User: The target is 7,8-dihydroneopterin aldolase, an enzyme of folate biosynthesis, and the binder is a nanobody.

Target sequence: MDKIFLQGMKFYAYHGVFEEENKLGQIFVVDVQLSLDLTEASETDELETTVNYGEAYHLIEEEMKESSKLLEHVAGRIAKSLFAHYNRVVALSVRITKENPPIAGHYDGVGIEINRTR

Starting nanobody: EVQLVESGGGVVQPGGSLRLSCAASGFEFSRSPMYWYRQAAGIERELIAAIFPNGFILFVDSVKGRFTISRDNSENTMYLQMNSLRAEDTGLYYCATYNLDPLGTGLLYWGQGTLVTVSS

Co-folded model of the target and the binder:
């Protein structure tokens, strides 16, 4: 199955269960992969046969503006929004990473990834 | 056991400066996000700043540009440098960190606080 990806999208947002996260915010990194058939687009060069990734970015950005306690919930909203807007997409993955949670340790971030099929 | 001891508070005139210290023990300080809170009389404690193990630093808008935060992992100590102090900065200042117990609750541990008074 062919794929379109939007990787390393950075958003300053306030998701989390800790008050410090909700008040101070942090950088979240979002990675999205859309699975679809790109054969028609690859052969015809017609814009309506693929996904406009500028438009997809905007949809993701809008979902990142509304805070949730769980990253799973945010990722779920993103998945639902993308499926609703792009009928050609048959599967997707959404990964969301927090860079600065109130968790002791040395890491670049912690996060979740959901995988959904239509 | 987690212990946090704040010091460096005092009386200062508006426009003045103070440097607060938070001495930490009983946990792996170098791996821990650390926070500053303050409490004015009759008001709930408010979060004002955070410093993370990776060096990332955050402030609430009311102190941004006037306060700086740092940590010395070799001394297990966090600092808050407060400049251009205003009367509304008066309060009891606490450092804090989370201790994530086996029940999965993020209990915030506090020091006793150090009093900062900004008055003429």
């Amino acid at each position: 199955m062919d794929k379109i990806f939007l990787q390393g999208m950075k958003f300053y947002a306030y998701h989390g269960v800790f008050e410090e996260e909700n008040k101070l915010g942090q950088i979240f990194v979002v990675d999205v992969q859309l699975s679809l058939d790109l054969t028609e687009a690859s052969e015809t060069d017609e814009l309506e046969t693929t996904v406009n990734y500028g438009e997809a970015y905007h949809l993701i950005e809008e979902e990142m503006k509304e805070s949730s306690k769980l990253l799973e919930h945010v990722a779920g909203r993103i998945a639902k929004s993308l499926f609703a807007h792009y009928n050609r997409v048959v599967a997707l993955s959404v990964r969301i990473t927090k860079e600065n949670p109130p968790i002791a340790g040395h890491y670049d971030g912690v996060g979740i990834e959901i995988n959904r099929t239509r | 056991e987690v212990q946090l001891v704040e010091s460096g508070g005092g009386v200062v005139q508006p426009g003045g400066s103070l440097r607060l210290s938070c001495a930490a023990s009983g946990f792996e300080f170098s791996r821990s996000p650390m926070y500053w809170y303050r409490q004015a009389a009759g008001i709930e404690r408010e979060l004002i700043a955070a410093i993370f193990p990776n060096g990332f630093i955050l402030f609430v808008d009311s102190v941004k540009g006037r306060f700086t935060i740092s940590r010395d992992n070799s001394e297990n100590t966090m600092y808050l440098q407060m400049n251009s102090l205003r009367a509304e900065d008066t309060g009891l200042y606490y450092c804090a960190t989370y201790n994530l117990d086996p029940l999965g609750t993020g209990l915030l541990y506090w020091g006793q606080g150090t009093l900062v008074t900004v008055s003429s």

Where is the site?

Advisor: It spans a helical stretch of the target carrying Glu19, Glu20 and Leu24, the adjacent loop residue Phe18, the strand residues Tyr12 and Gln26, and a loop from Glu99 to Gly105. Numbering runs sequentially along each chain and follows no antibody scheme. The structures and binding effects described here, however plausible, are computed rather than measured.

User: What does Gly106 to Leu do in the nanobody's CDR3?

Advisor: This candidate outperforms the start in silico and becomes the reference, the design on which further swaps are made. Glycine has no lasting contact, whereas leucine rests against target Phe18. Covering that aromatic ring with a hydrophobic side chain probably accounts for the gain.

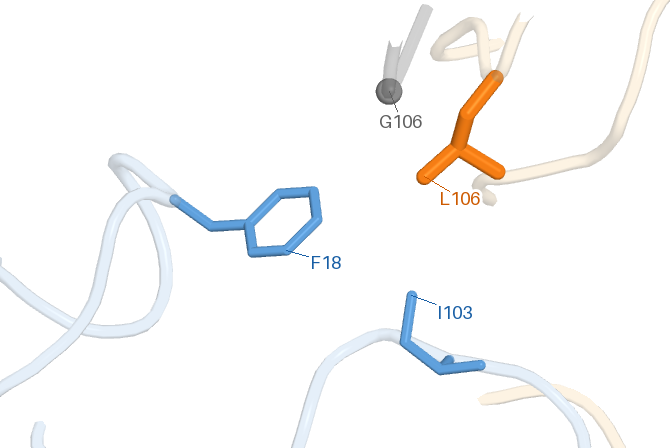
Gly106 to Leu near target Phe18 and Ile103, with the old side chain gray, the new one orange and target residues blue. Only one of the repeated predictions is pictured each time, with dashes for its possible hydrogen bonds; the text goes by what most predictions agree on, which may be fewer bonds.

User: And Phe52 to Tyr in CDR2?

Advisor: It scores level with the reference, so Phe52 stays. Either ring lies against target Asn100, and the added hydroxyl finds no new partner.

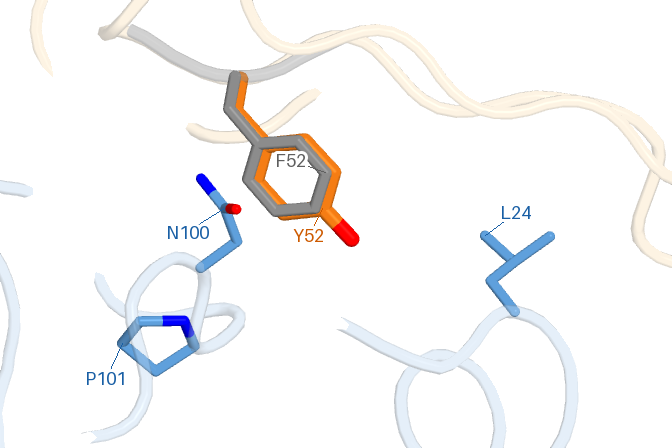
Phe52 to Tyr beside target Leu24, Asn100 and Pro101.

User: How does Pro33 to Phe fare in CDR1?

Advisor: It is a far poorer predicted binder and is dropped. Proline nestles against target Pro102 and Ile103, but with phenylalanine the nanobody cannot be placed reliably. A bulky ring may not fit there, and losing proline's rigidity could also reshape CDR1.

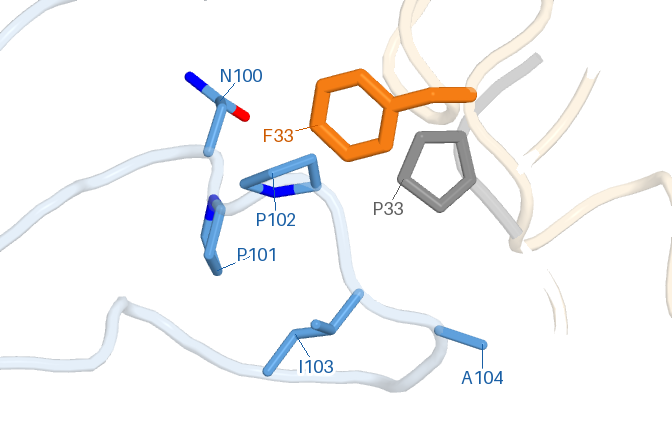
Pro33 to Phe with the target loop from Asn100 to Ala104.

User: What about Ser30 to Asp, also in CDR1?

Advisor: The candidate roughly ties with the reference, which keeps Ser30. Both side chains only graze target His106, so the new charge seems to have little to act on.

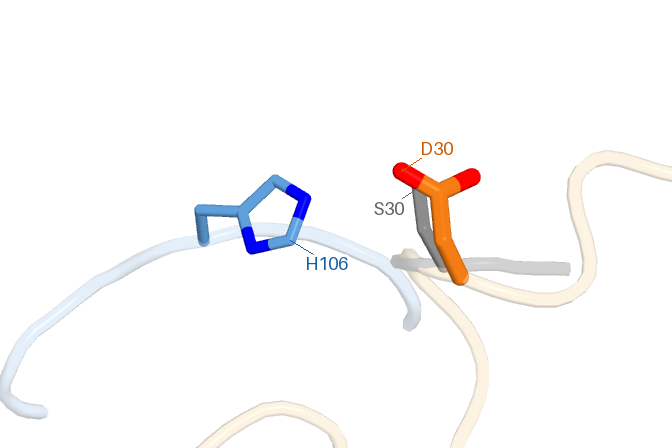
Ser30 to Asp near target His106.

User: What happens with Tyr35 to Val at the end of CDR1?

Advisor: It scores far below the reference and is set aside. Tyrosine leans on target Glu20 and Leu24, while the valine candidate has no dependable bound arrangement. The short side chain probably leaves a gap against the helix.

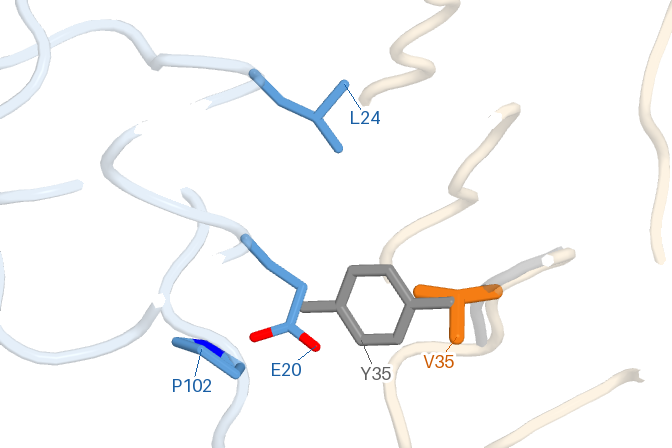
Tyr35 to Val, laid onto the earlier design's pose, with target Glu20, Leu24 and Pro102.

User: And Leu108 to Val in CDR3?

Advisor: It performs about the same in silico and is not adopted. Leucine just brushes target Glu20, and valine makes no consistent contact. Elsewhere, binder Tyr35 gains target Pro102 while binder Leu58 loses target Tyr12, with no evident net effect.

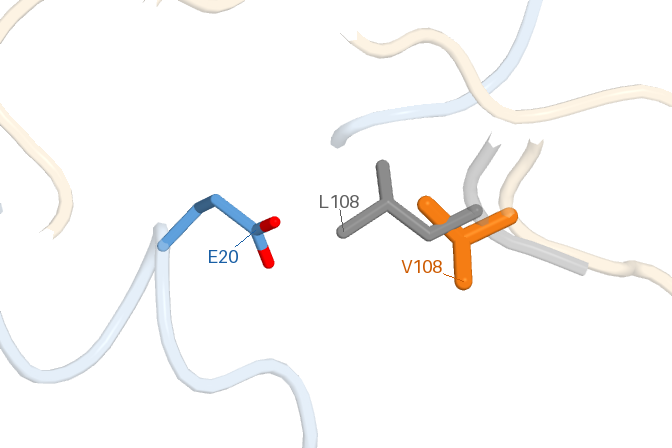
Leu108 to Val near target Glu20.

User: How about Leu108 to Asn?

Advisor: This also scores on a par with the reference, which stands. Asparagine skims target Glu20 as lightly as leucine does, suggesting that polarity alone adds little here.

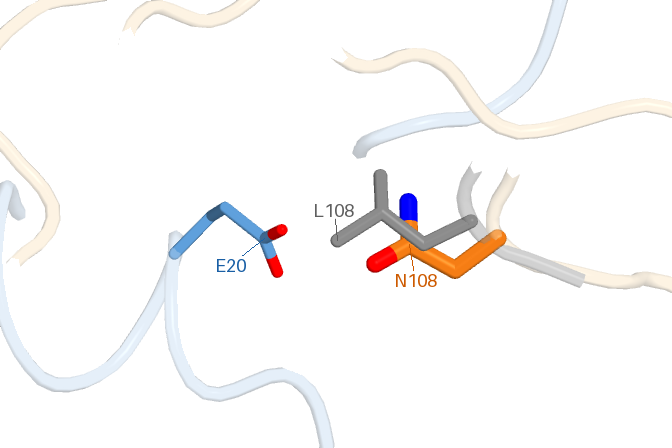
Leu108 to Asn near target Glu20.

User: What does Arg31 to Ile do in CDR1?

Advisor: It gives a better predicted binder, and Ile31 joins Leu106 in the reference. Isoleucine gives up arginine's contact with target His106 but still meets Ala104 and Gly105, keeping the backbone-to-backbone hydrogen bond to the latter. Binder Pro33 now also reaches target Ala104, and binder Leu106 reaches target Ile103. A compact hydrophobic residue may let the nanobody settle closer to this largely nonpolar stretch.

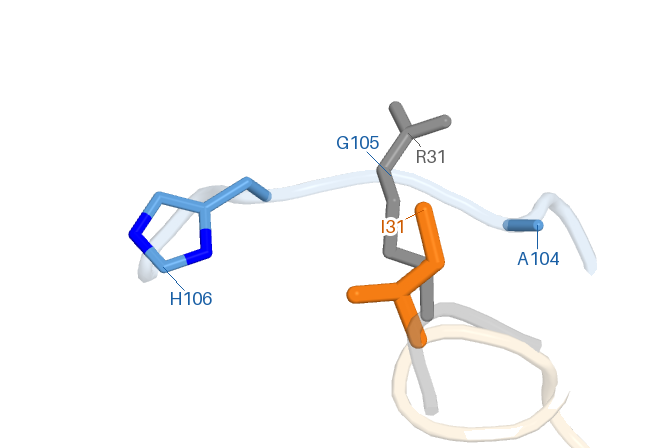
Arg31 to Ile with target Ala104, Gly105 and His106.

User: And Tyr98 to Asn in CDR3?

Advisor: It underperforms heavily in silico, so Tyr98 stays. Tyrosine sits against target Phe18, Glu20 and Pro102 and hydrogen-bonds to Glu20, linking the helix and loop sides of the site. Asparagine is probably too short to span them, and no trustworthy pose emerges.

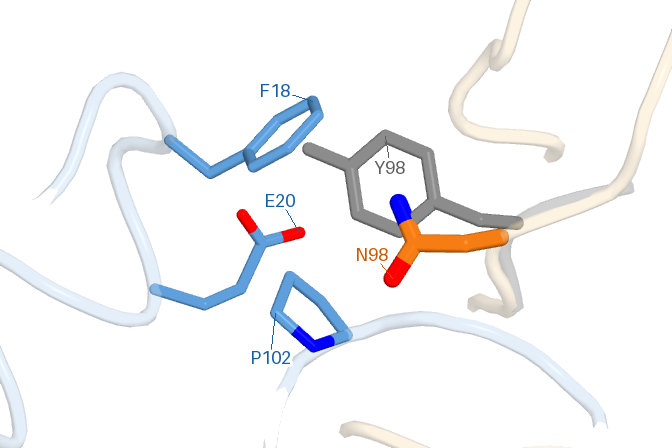
Tyr98 to Asn with target Phe18, Glu20 and Pro102.

User: How does Leu108 to Lys fare in CDR3?

Advisor: It scores above the reference and is carried forward. Where leucine hardly reaches the target, lysine forms salt bridges with its Glu19 and Glu20. Binder Tyr37, in the framework, also gains a hydrogen bond to target Glu19. Since valine and asparagine make no difference here, a long, positively charged side chain is the likely advantage.

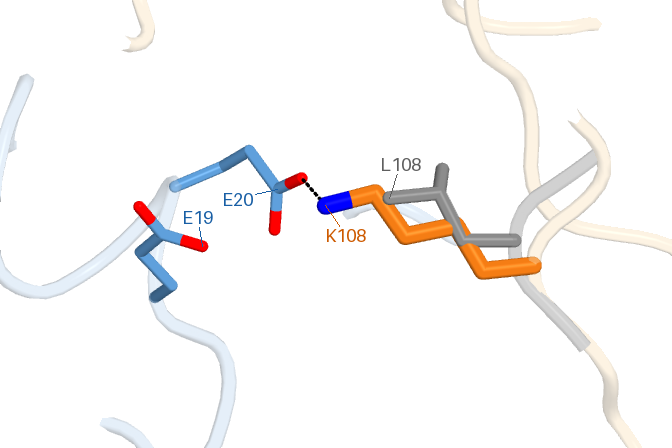
Leu108 to Lys beside target Glu19 and Glu20.

User: What does Tyr35 to Val do on this reference?

Advisor: It is a poorer predicted binder again, though by less, and Tyr35 remains. Valine keeps tyrosine's contact with target Glu20, but binder Lys108 loses its bridge to target Glu19, and binder Leu106 parts from target Ile103. The larger ring may help support the surrounding interface.

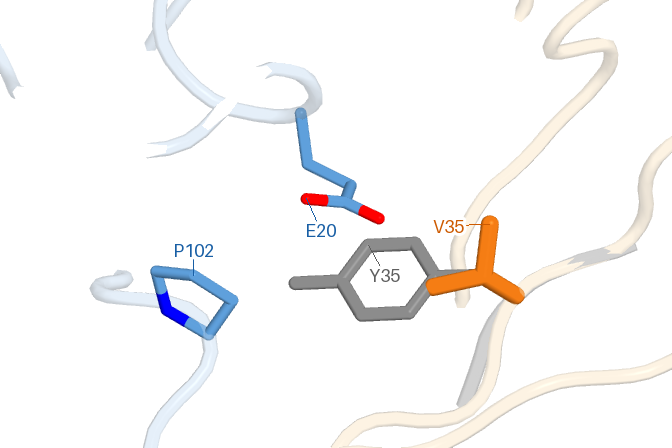
Tyr35 to Val with target Glu20 and Pro102.

User: What about Phe56 to Gln in CDR2?

Advisor: It scores about even, and the reference retains Phe56. Glutamine trades the ring's packing against target Asn100 for a hydrogen bond to it. Meanwhile binder Asn54 loses its own bond to that residue, and binder Leu106 loses target Ile103, so gains and losses plausibly cancel.

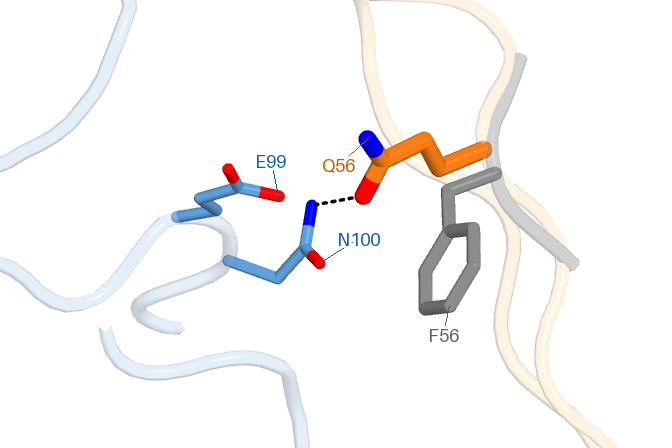
Phe56 to Gln near target Glu99 and Asn100.

User: And Tyr98 to Phe in CDR3?

Advisor: This candidate scores far below the reference and is rejected. The ring still touches target Phe18, Glu20 and Pro102, but without the hydroxyl it cannot hydrogen-bond to Glu20. Binder Tyr37 also loses its bond to target Glu19, and binder Leu106 its contact with target Ile103. Burying a carboxylate without enough hydrogen-bond donors is costly, which could explain why one oxygen matters so much.

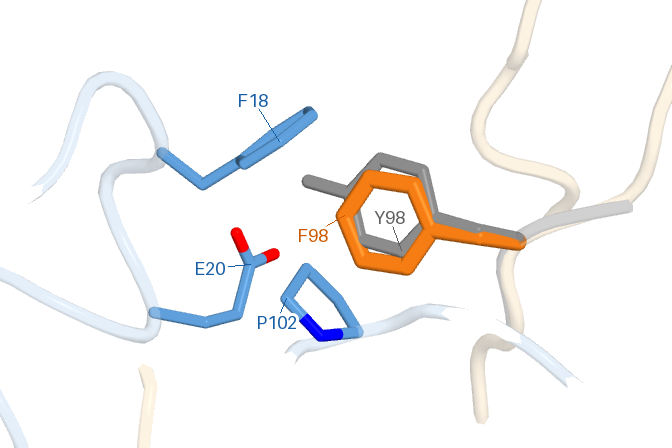
Tyr98 to Phe with target Phe18, Glu20 and Pro102.

User: What happens with Leu58 to Ala in CDR2?

Advisor: It outperforms the reference in silico and takes its place. Leucine touches target Tyr12 and Leu24, and alanine keeps only Leu24. However, binder Phe56 now reaches target Tyr12 and Gln26, and binder Phe52 reaches target Pro101. Trimming this side chain seems to make room for its aromatic neighbours.

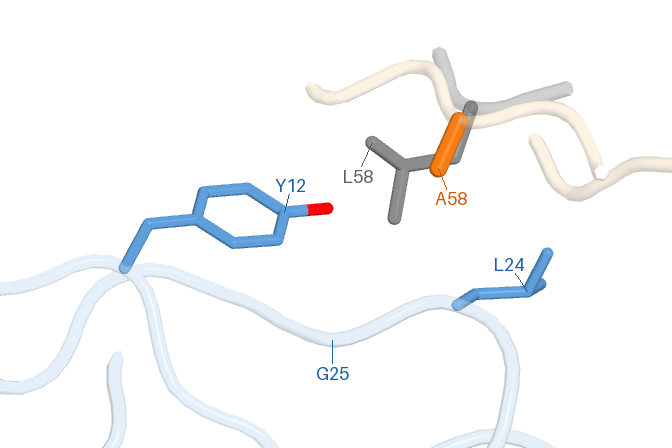
Leu58 to Ala with target Tyr12, Leu24 and Gly25.

User: How about Ala50 to Tyr, also in CDR2?

Advisor: It underperforms in silico, so Ala50 stays. Alanine scarcely meets target Leu24, whereas tyrosine presses against it and hydrogen-bonds to the backbone of target Gly25. Binder Phe52, Val60 and Lys108 gain contacts too, but binder Ala58 loses target Leu24 and binder Tyr98 loses target Pro102. The contacts alone do not explain the decline, though crowding is possible.

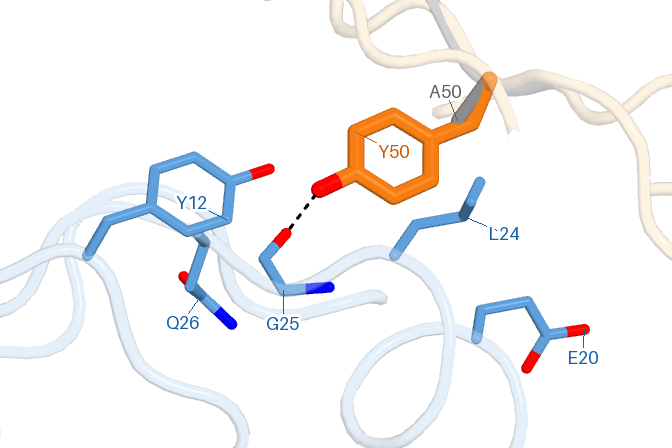
Ala50 to Tyr with target Tyr12, Glu20, Leu24, Gly25 and Gln26.

User: And Phe52 to Leu in the same loop?

Advisor: The result is a poorer predicted binder, and Phe52 is kept. Phenylalanine covers target Asn100 and Pro101, leucine only Asn100, and binder Pro33 loses target Ile103. Given that tyrosine is tolerated, a broad aromatic face appears to suit this position.

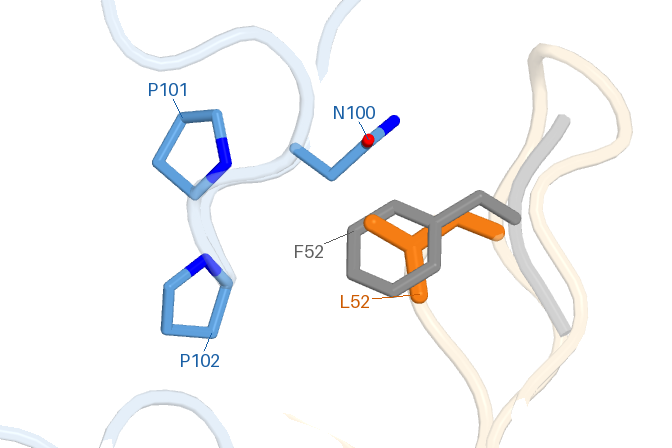
Phe52 to Leu beside target Asn100, Pro101 and Pro102.

User: What does Ala58 to Val do in CDR2?

Advisor: It roughly matches the reference in silico, leaving Ala58 in place. Both residues contact target Leu24. Binder Lys108 bridges to target Glu19, a contact missing since the alanine swap, while binder Phe52 loses target Pro101. Valine is apparently still small enough.

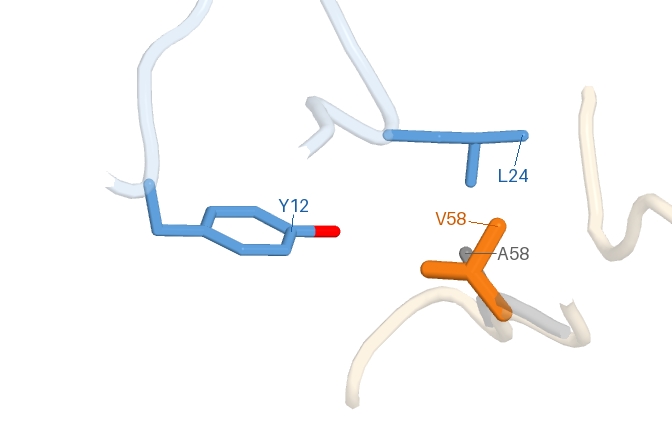
Ala58 to Val with target Tyr12 and Leu24.

User: How does Lys108 to Glu fare in CDR3?

Advisor: It scores below the reference, which keeps Lys108. The salt bridge to target Glu20 disappears, and glutamate finds no stable partner. Binder Glu28 and Leu100 pick up contacts, but binder Ile31 and Tyr37 lose hydrogen bonds to target Gly105 and Glu19 respectively, and binder Phe52 leaves target Pro101. Repulsion from the acidic helix probably shifts the nanobody.

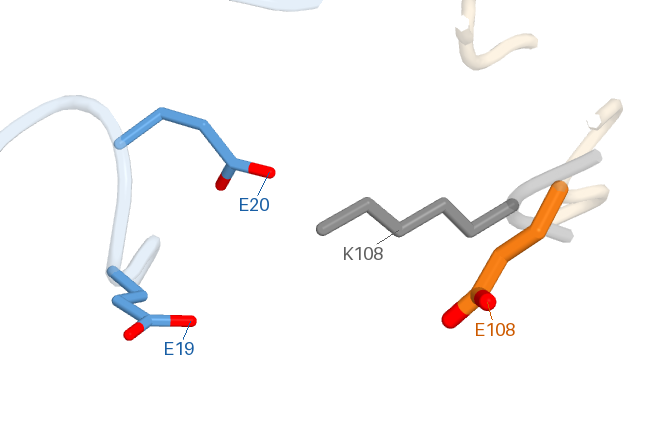
Lys108 to Glu near target Glu19 and Glu20.

User: Which candidate ranks highest overall?

Advisor: The one combining Arg31 to Ile, Leu58 to Ala, Gly106 to Leu and Leu108 to Lys. It is a far better predicted binder than the start, and its interface is modelled with confidence.

Its sequence: EVQLVESGGGVVQPGGSLRLSCAASGFEFSISPMYWYRQAAGIERELIAAIFPNGFIAFVDSVKGRFTISRDNSENTMYLQMNSLRAEDTGLYYCATYNLDPLGTLLKYWGQGTLVTVSS

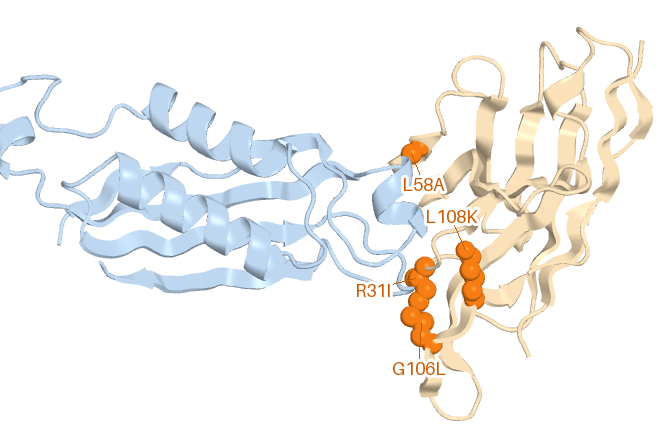
The whole final complex, with the target pale blue, the binder pale orange and side chains that differ from the start as orange spheres.

User: So what does this target want from a binder?

Advisor: At the acidic helix, the predictions favor hydrogen-bond donors and positive charge. Binder Tyr98 is central, with its hydroxyl on target Glu20, supported by binder Tyr35, Tyr37 and Lys108. Around target Phe18 and the Pro102 to Gly105 stretch, they favor nonpolar binder residues: Leu106, Ile31 and a compact Pro33. In CDR2 they favor an aromatic ring at 52 and small side chains at 50 and 58, while position 56 can meet target Asn100 with either phenylalanine or glutamine.

In the binder, the predictions argue against bulky rings at 33 or 50, leucine at 52 or 58, shrinking Tyr35 to valine, negative charge at 108, and removing the hydroxyl of Tyr98.